The binder covers a mostly helical surface of the PhBC6A51 family helix-turn-helix protein from Paenibacillus, where exposed hydrophobic side chains run between charged ones. The starting design lays two helices along it.

Target: MSRQRKVLEAQLTPQQQRAAQLFVLNEWGELLGAEGKKKTMQELADEIGIARSTLFEWKSQEHFAAYVNYLSERNLDAMRSEAYIQLMRLIRGGANGIPSVKALDLFFRRYGLLTDRTVVEDMRLEIS

Starting binder: MKEKIEEALEFLSEAAEIAKEALAATEEAVKKTGSDEDKQYAKEIRAFLRWLKKSMKFLKKMKARQ

Structure prediction before any mutation:
Amino acid sequence: MSRQRKVLEAQLTPQQQRAAQLFVLNEWGELLGAEGKKKTMQELADEIGIARSTLFEWKSQEHFAAYVNYLSERNLDAMRSEAYIQLMRLIRGGANGIPSVKALDLFFRRYGLLTDRTVVEDMRLEIS
Amino acid sequence: MKEKIEEALEFLSEAAEIAKEALAATEEAVKKTGSDEDKQYAKEIRAFLRWLKKSMKFLKKMKARQ
Repeated sequence: MSRQRKVLEAQLTPQQQRAAQLFVLNEWGELLGAEGKKKTMQELADEIGIARSTLFEWKSQEHFAAYVNYLSERNLDAMRSEAYIQLMRLIRGGANGIPSVKALDLFFRRYGLLTDRTVVEDMRLEIS
Repeated sequence: MKEKIEEALEFLSEAAEIAKEALAATEEAVKKTGSDEDKQYAKEIRAFLRWLKKSMKFLKKMKARQ
């Protein structure tokens, strides 16, 4: 568990932490592969065991909103990681045995800003 | 958050263009050879494109909420 997560959680009760987690899961469920309809705020409040008005009150509090934002950003990062993994499989599985030069170029441009050249060289060796 | 979503959308859009090109090439190869391996690869690319489309649509909704 990251230091940032521990700091944010320390500012909330366990019930508030659970509420934020269930709220974010409900908001991001479509992307994360959850089936079924998104729950209403009343249904969510019932699941948490609080009044609907209490849930809305918590959502307006700065510490609660900060934790919700942290959880939401974590989900976005996980989605980007999944897209990256799938793109890597596409590069390695190249159609007709021909690797996509454009996929390699996209990877290099994006990872050239965030990582060293060793990763790009390894990818080129695997393709050839 | 809004900036992070925009960055993710740009990455997903570029990945989708690359995947579309790979799919077209793979489908052409399937027509010529009938390879089961290429048929399976095409299925995987189509699944990835569906996931990308759904993901980008969802992220656009989330961006609008920011």

The covered surface runs from target W28 and L31, past L76, M79 and A83, to L87, L90 and L106. Target E27, E30, E73, K102 and R109 form salt bridges with the binder. All structures and effects on binding described here come from computation, not experiment. Each step edits the parent, the best design so far. Binder sites are called positions, and a residue given by letter and number is the target's unless marked otherwise.

## Step 1: positions 1 and 12

The edits are M to Q at position 1, a loop residue against target S72 and E73, and L to A at position 12, which rests on M79 from the first helix. The result is a poorer predicted binder, so the parent stays. The glutamine hydrogen-bonds to E73, but the alanine has no lasting contact. Lost hydrophobic cover on M79 is a plausible cause, though the edits are not separated.

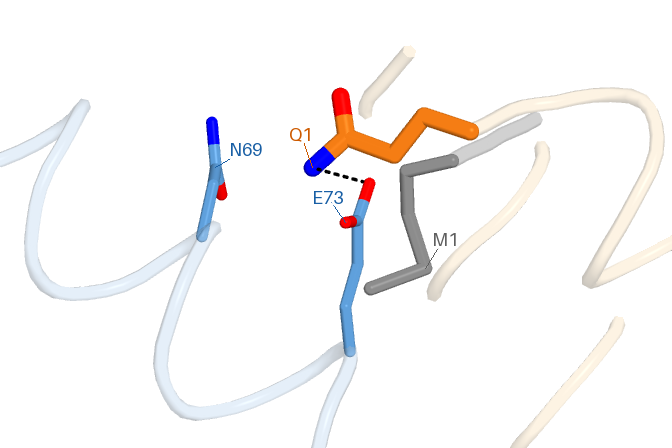
M to Q at position 1 near target N69 and E73, with the old binder laid onto the new pose, the old side chain gray, the new one orange and target residues blue. Dashes in these pictures mark polar contacts in a single prediction; the discussion ignores those that don't recur across predictions.

## Step 2: positions 44 and 65

In the second helix, E to D at position 44, which has no regular target partner, accompanies R to K at position 65, which pairs with target E27 near the like charge of K38. The variant is neither a better nor a poorer predicted binder and is not kept. Both edits preserve charge, and lysine reproduces the salt bridge.

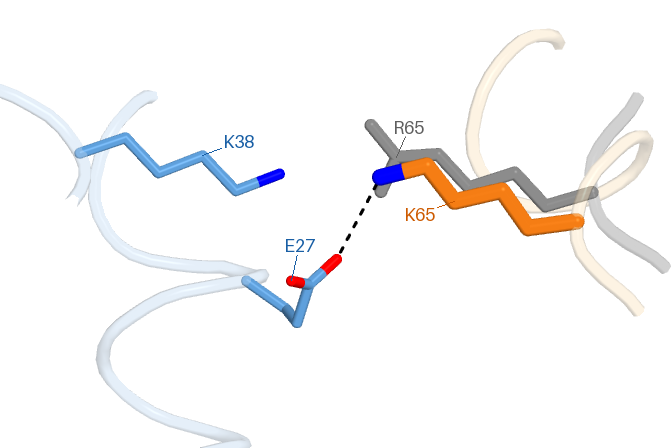
R to K at position 65, with target E27 and K38.

## Step 3: positions 19, 26 and 58

A to V at position 19 and T to F at position 26 alter residues without stable target contacts, while F to Y at position 58 alters a ring lying against W28, E30 and L31. Together they give a poorer predicted binder, which is dropped. Position 26 now reaches A95, but the tyrosine retains only L31, and binder K61 loses its salt bridge to E30. The added hydroxyl may fit this patch badly, though the other edits could contribute.

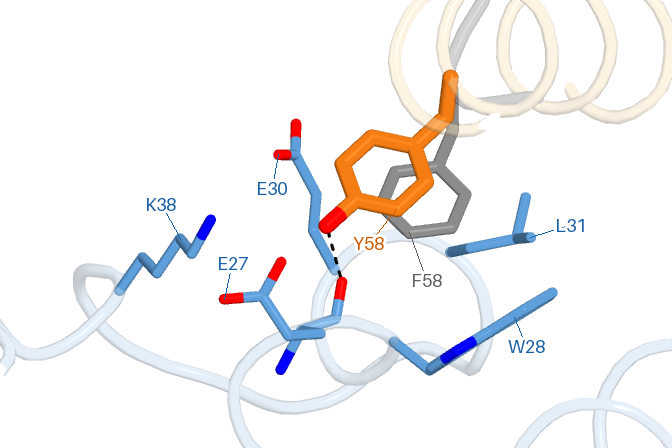
F to Y at position 58, with target E27, W28, E30, L31 and K38.

## Step 4: position 54

K to Q at position 54 removes a charge that only grazes target E30. Predicted binding is essentially unchanged, and the parent stands. The glutamine finds no lasting partner, which suggests the lysine adds little here.

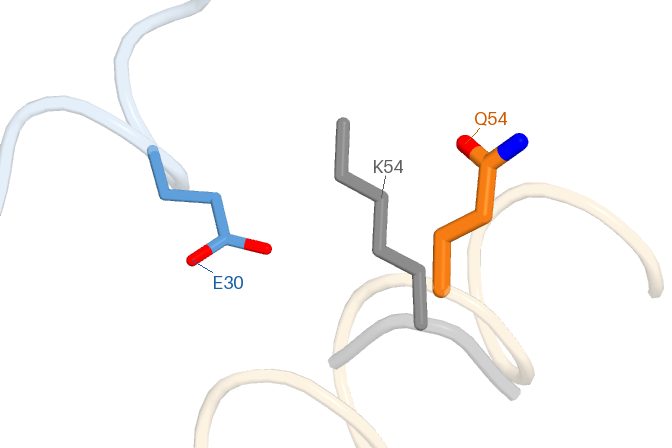
K to Q at position 54, with target E30.

## Step 5: position 10

The edit is E to S at position 10, a first-helix site with no consistent target contact. It yields a comparable predicted binder and is not carried forward. The serine hydrogen-bonds to R110, but an exposed bond probably gains little over bonding to water.

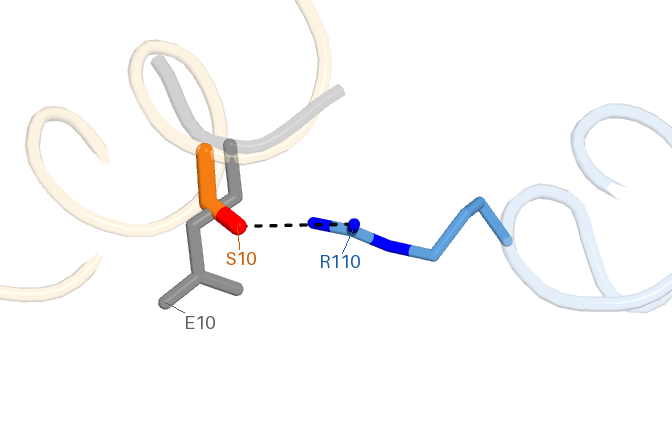
E to S at position 10, with target R110.

## Step 6: position 12

L to R at position 12 puts a charged side chain where leucine meets target M79. This is a far poorer predicted binder and is discarded. The complex cannot be modelled reliably, so its contacts are unknown. A long, charged group is probably hard to accommodate beside the nonpolar methionine, with R80 also nearby.

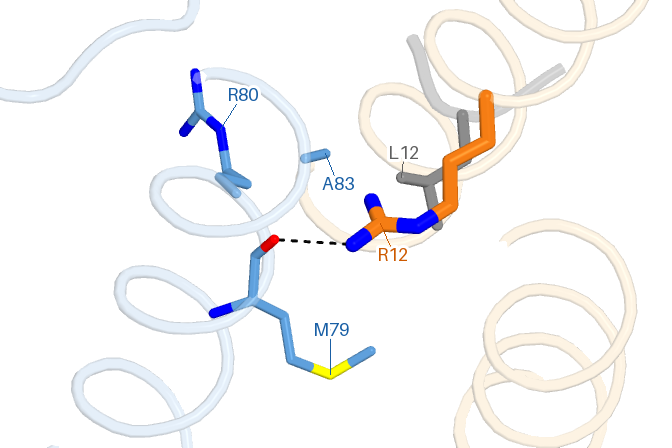
L to R at position 12, with target M79, R80 and A83.

## Step 7: positions 59 and 62

L to F at position 59 comes with M to I at position 62. The leucine sits among target W28, L76 and M79, and the methionine leans on W28. The pair makes a much poorer predicted binder, and the parent remains. No dependable binding arrangement emerges. Both residues stay hydrophobic, so shape is the likelier problem.

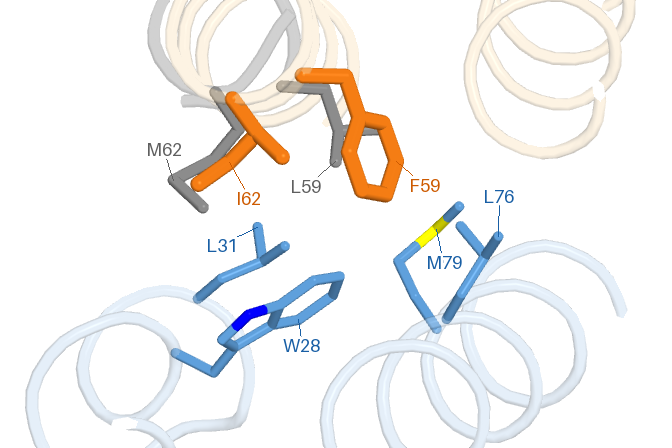
L to F at position 59 and M to I at position 62, with target W28, L31, L76 and M79.

## Step 8: positions 4 and 48

K to Y at position 4 replaces a salt-bridge partner of target E73, and F to L at position 48 replaces a ring covering A83, Q86 and L87. A far poorer predicted binder results, and neither edit is kept. The tyrosine touches E73 and L76 and hydrogen-bonds to D77, while the leucine meets Q86 and L90 but leaves A83 and L87. Losing the ring's broad coverage may be the cost, although the salt bridge goes too.

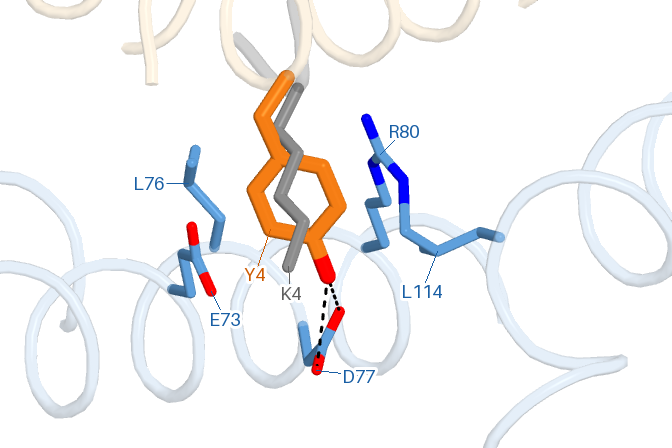
K to Y at position 4, with target E73, L76, D77, R80 and L114.

## Step 9: position 65

R to W at position 65 exchanges the arginine paired with target E27 for a large aromatic. The design is about as good a predicted binder as the parent, which stays. The tryptophan makes no sustained contact, and binder K61 lets go of E30 as K54 pairs with it. The bridge to E27 seems dispensable, perhaps because the nearby K38 offsets its benefit.

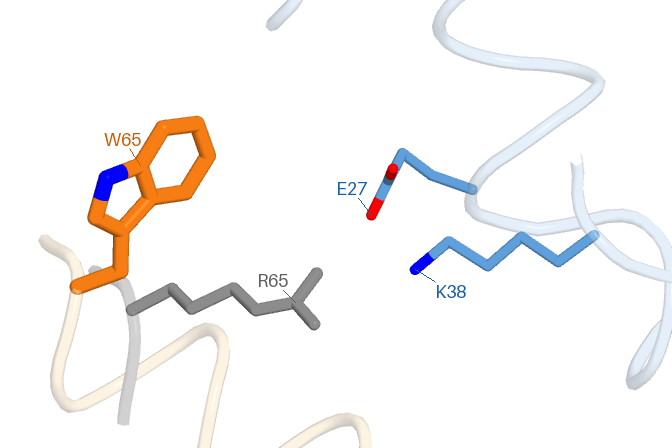
R to W at position 65, with target E27 and K38.

## Step 10: positions 48, 54 and 59

The second helix takes F to D at position 48, K to A at position 54 and L to V at position 59. The old residues respectively cover target A83, Q86 and L87, brush E30, and nestle among W28, L76 and M79. The combination is a poorer predicted binder and is set aside. The aspartate keeps Q86 and gains a salt bridge to R89, the alanine skims L31, and the valine holds only M79. The new charge pair apparently cannot repay the lost hydrophobic contact.

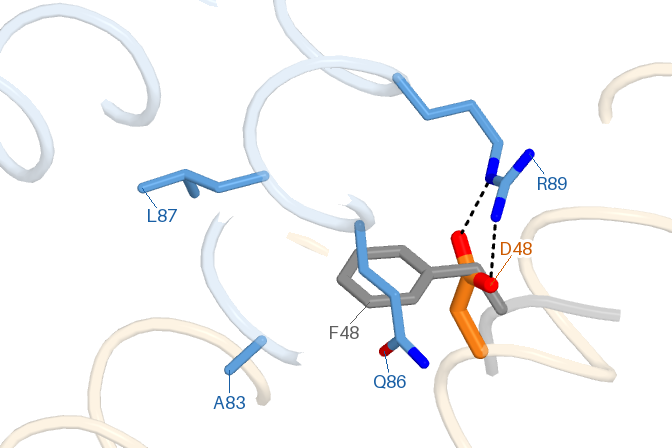
F to D at position 48, with target A83, Q86, L87 and R89.

## Step 11: position 25

A to E at position 25 lengthens a first-helix residue that just reaches N96 in a target loop. The variant is a better predicted binder and becomes the parent. The glutamate only brushes I98. Elsewhere, binder E10 pairs with R110, while binder Y41 leaves L90 and binder F48 leaves L87. Similar shifts occur in poorer variants, so the contacts do not explain the gain.

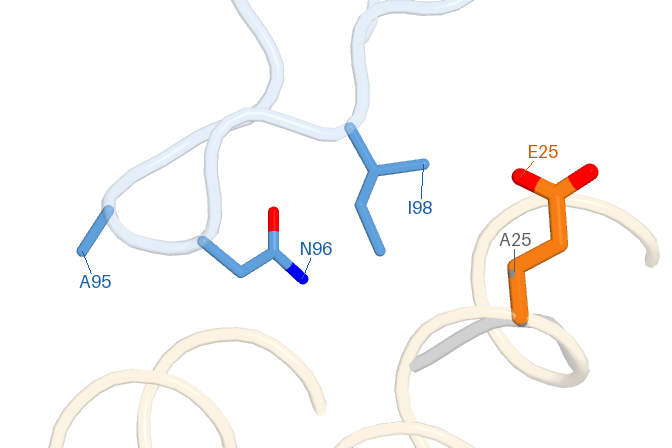
A to E at position 25, with target A95, N96 and I98.

## Step 12: position 59

L to F at position 59 now comes alone, at the site bounded by target W28, L76 and M79. It produces a far poorer predicted binder and is rejected. The ring keeps those neighbours and adds L31, while binder A8 loses R80. A rigid, bulky side chain may prop the helices away from the target, and this edit could be enough to account for step 7.

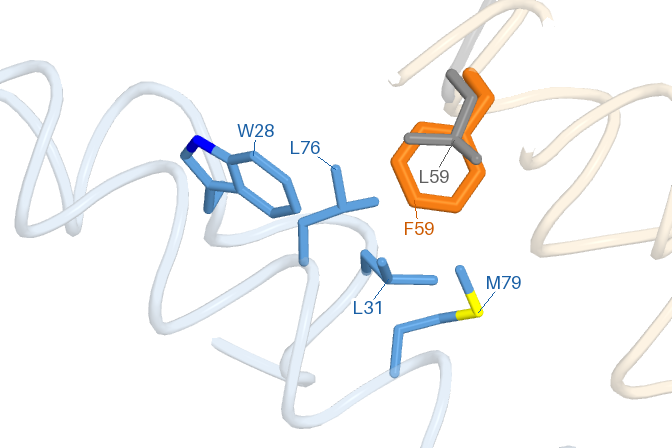
L to F at position 59, with target W28, L31, L76 and M79.

## Step 13: position 54

K to R at position 54 keeps the positive charge at the fringe of target E30. As a predicted binder it is level with the parent, which is retained. The arginine settles on no target residue, again suggesting a tolerant site.

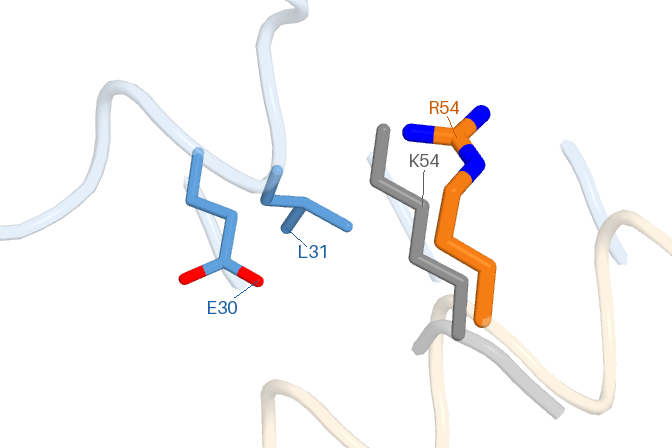
K to R at position 54, with target E30 and L31.

## Step 14: positions 5 and 55

I to Y at position 5 and S to N at position 55 enlarge residues in marginal contact, the first with target L76 and the second with L31 and M79. This gives a better predicted binder, and both edits carry forward. Each new side chain now sits firmly against those same partners. Filling these gaps probably outweighs the lost salt bridge from position 4 to E73 and the looser contact of position 12 with M79, but neither edit can be credited alone.

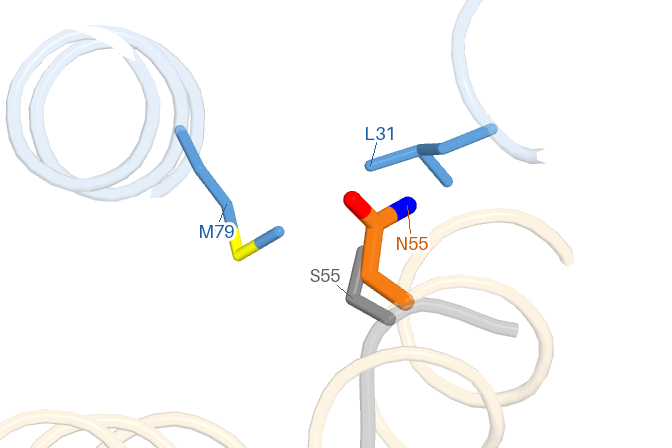
S to N at position 55, with target L31 and M79.

## Step 15: positions 4, 59 and 65

The edits are K to E at position 4, beside target E73, L to E at position 59, now resting on M79, and R to K at position 65, paired with E27. The design is a much poorer predicted binder and goes no further. Position 4 sets a negative charge next to E73, and position 59 brings another against the hydrophobic L76. Either could be costly, whereas the lysine keeps its salt bridge and was tolerated in step 2.

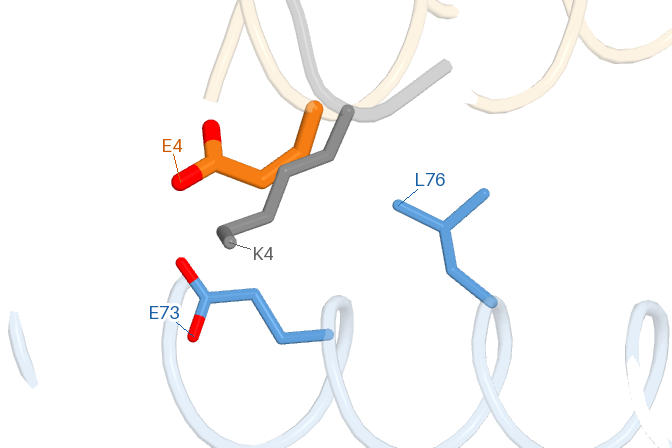
K to E at position 4, with target E73 and L76.

## Step 16: position 41

Y to H at position 41 shrinks a second-helix ring that lies on target G93 and G94 and hydrogen-bonds to the backbone of R89. The outcome is a similar predicted binder, so the parent is unchanged. Histidine bonds to the backbone of L90 and rests against that residue, apparently an even trade.

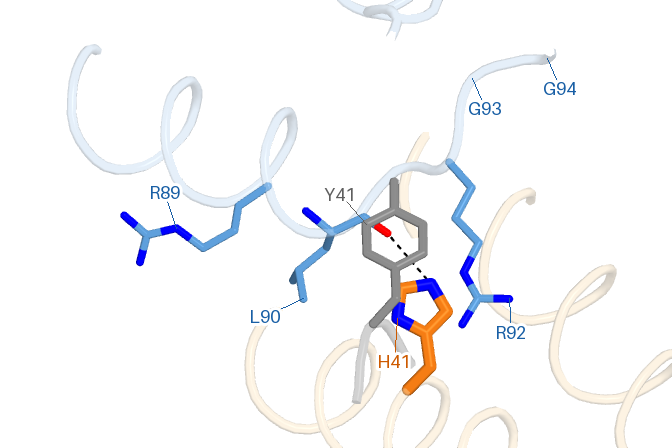
Y to H at position 41, with target R89, L90, R92, G93 and G94.

## Step 17: positions 14 and 59

E to G at position 14 removes a side chain that touches target L106 and pairs with R109 and R110, and L to M at position 59 changes a contact with M79. The variant is no better or poorer a predicted binder, and it is not adopted. Glycine merely grazes F107, while methionine reaches W28, L76 and M79. Its flexible chain seems to fit where phenylalanine does not, although a gain here could mask a loss at position 14.

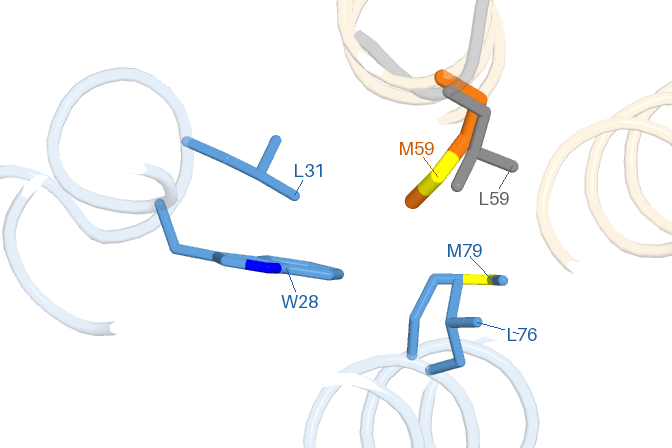
L to M at position 59, with target W28, L31, L76 and M79.

## Step 18: positions 11, 12 and 25

F to Y at position 11 alters a ring among target A83, Y84, L87, L106 and R110. With it come L to Y at position 12, lightly touching M79 and A83, and E to N at position 25, lightly touching I98. They make a far poorer predicted binder, and the parent holds. Position 11 keeps only L106 and R110, and position 25 loses contact. The tyrosine at position 12 lies on M79 and A83 and bonds to the M79 backbone. Crowding by the adjacent tyrosines is one possible cause, and removing the glutamate gained in step 11 is another.

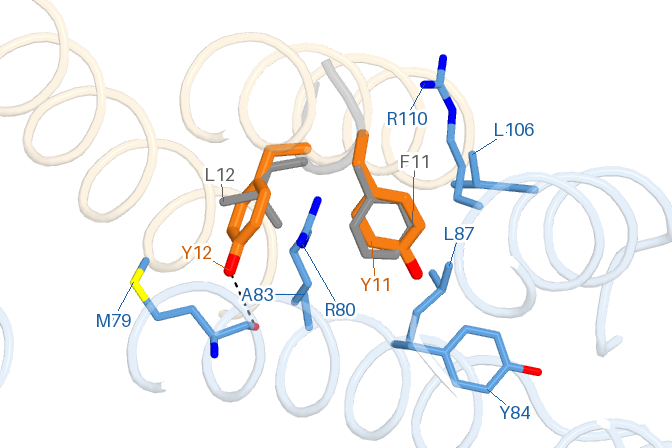
F to Y at position 11 and L to Y at position 12, with target M79, R80, A83, Y84, L87, L106 and R110.

## Step 19: positions 8, 22 and 41

A to T at position 8 and A to L at position 22 enlarge alanines that respectively rest on target L76 and skim L90. Y to H at position 41 again replaces the ring at R89, G93 and G94. The result is a better predicted binder, and all three edits are kept. Threonine holds L76 and hydrogen-bonds to R80, leucine fits against L90, I91 and A103, and histidine bonds to the backbones of L90 and G93. Histidine alone changed little in step 16, so the gain probably involves the fuller packing at position 8 or 22, or the edits acting together.

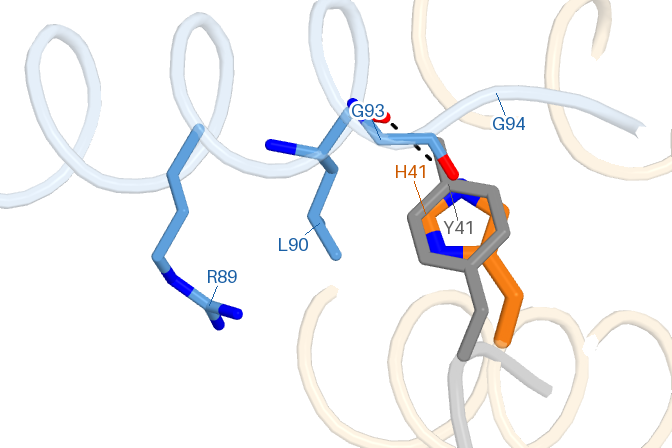
Y to H at position 41, with target R89, L90, G93 and G94.

## What the predictions favor

The design from step 19 is the best overall and a far better predicted binder than the start, with a confidently modelled interface. It carries the edits of steps 11, 14 and 19.

Final binder: MKEKYEETLEFLSEAAEIAKELLAETEEAVKKTGSDEDKQHAKEIRAFLRWLKKNMKFLKKMKARQ

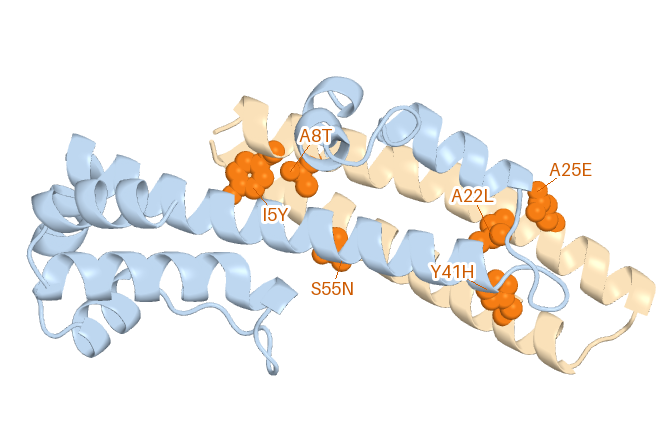
The final complex, with the target pale blue, the binder pale orange and side chains that differ from the start as orange spheres.

The predictions favor close, mostly hydrophobic coverage of this target. On the first helix, phenylalanine at position 11 meets R80, Y84 and Y111, leucine at 12 meets M79, and isoleucine at 18 covers the patch around L87 and L106. On the second, phenylalanine at 48 spans A83 to L90, tryptophan at 51 lies on E82 and A83, and phenylalanine at 58 covers W28 and L31. Position 59 suits leucine or, apparently, methionine.

The predicted gains come with larger side chains at loosely filled sites: tyrosine at position 5, threonine at 8, leucine at 22 and asparagine at 55, all introduced in combinations. Glutamate at 25 is the only edit that helps by itself, and in the final model it hydrogen-bonds to S100. At position 41, either tyrosine or histidine can bond to the target backbone.

Exposed positions 10, 54 and 65 tolerate change, and adding polar contacts at the rim does not reliably help. The clearest things to avoid are arginine at position 12 and phenylalanine at 59. Combined edits also caution against acids at positions 4 and 59, losing the ring at 48, and tyrosine at 11, 12 or 58.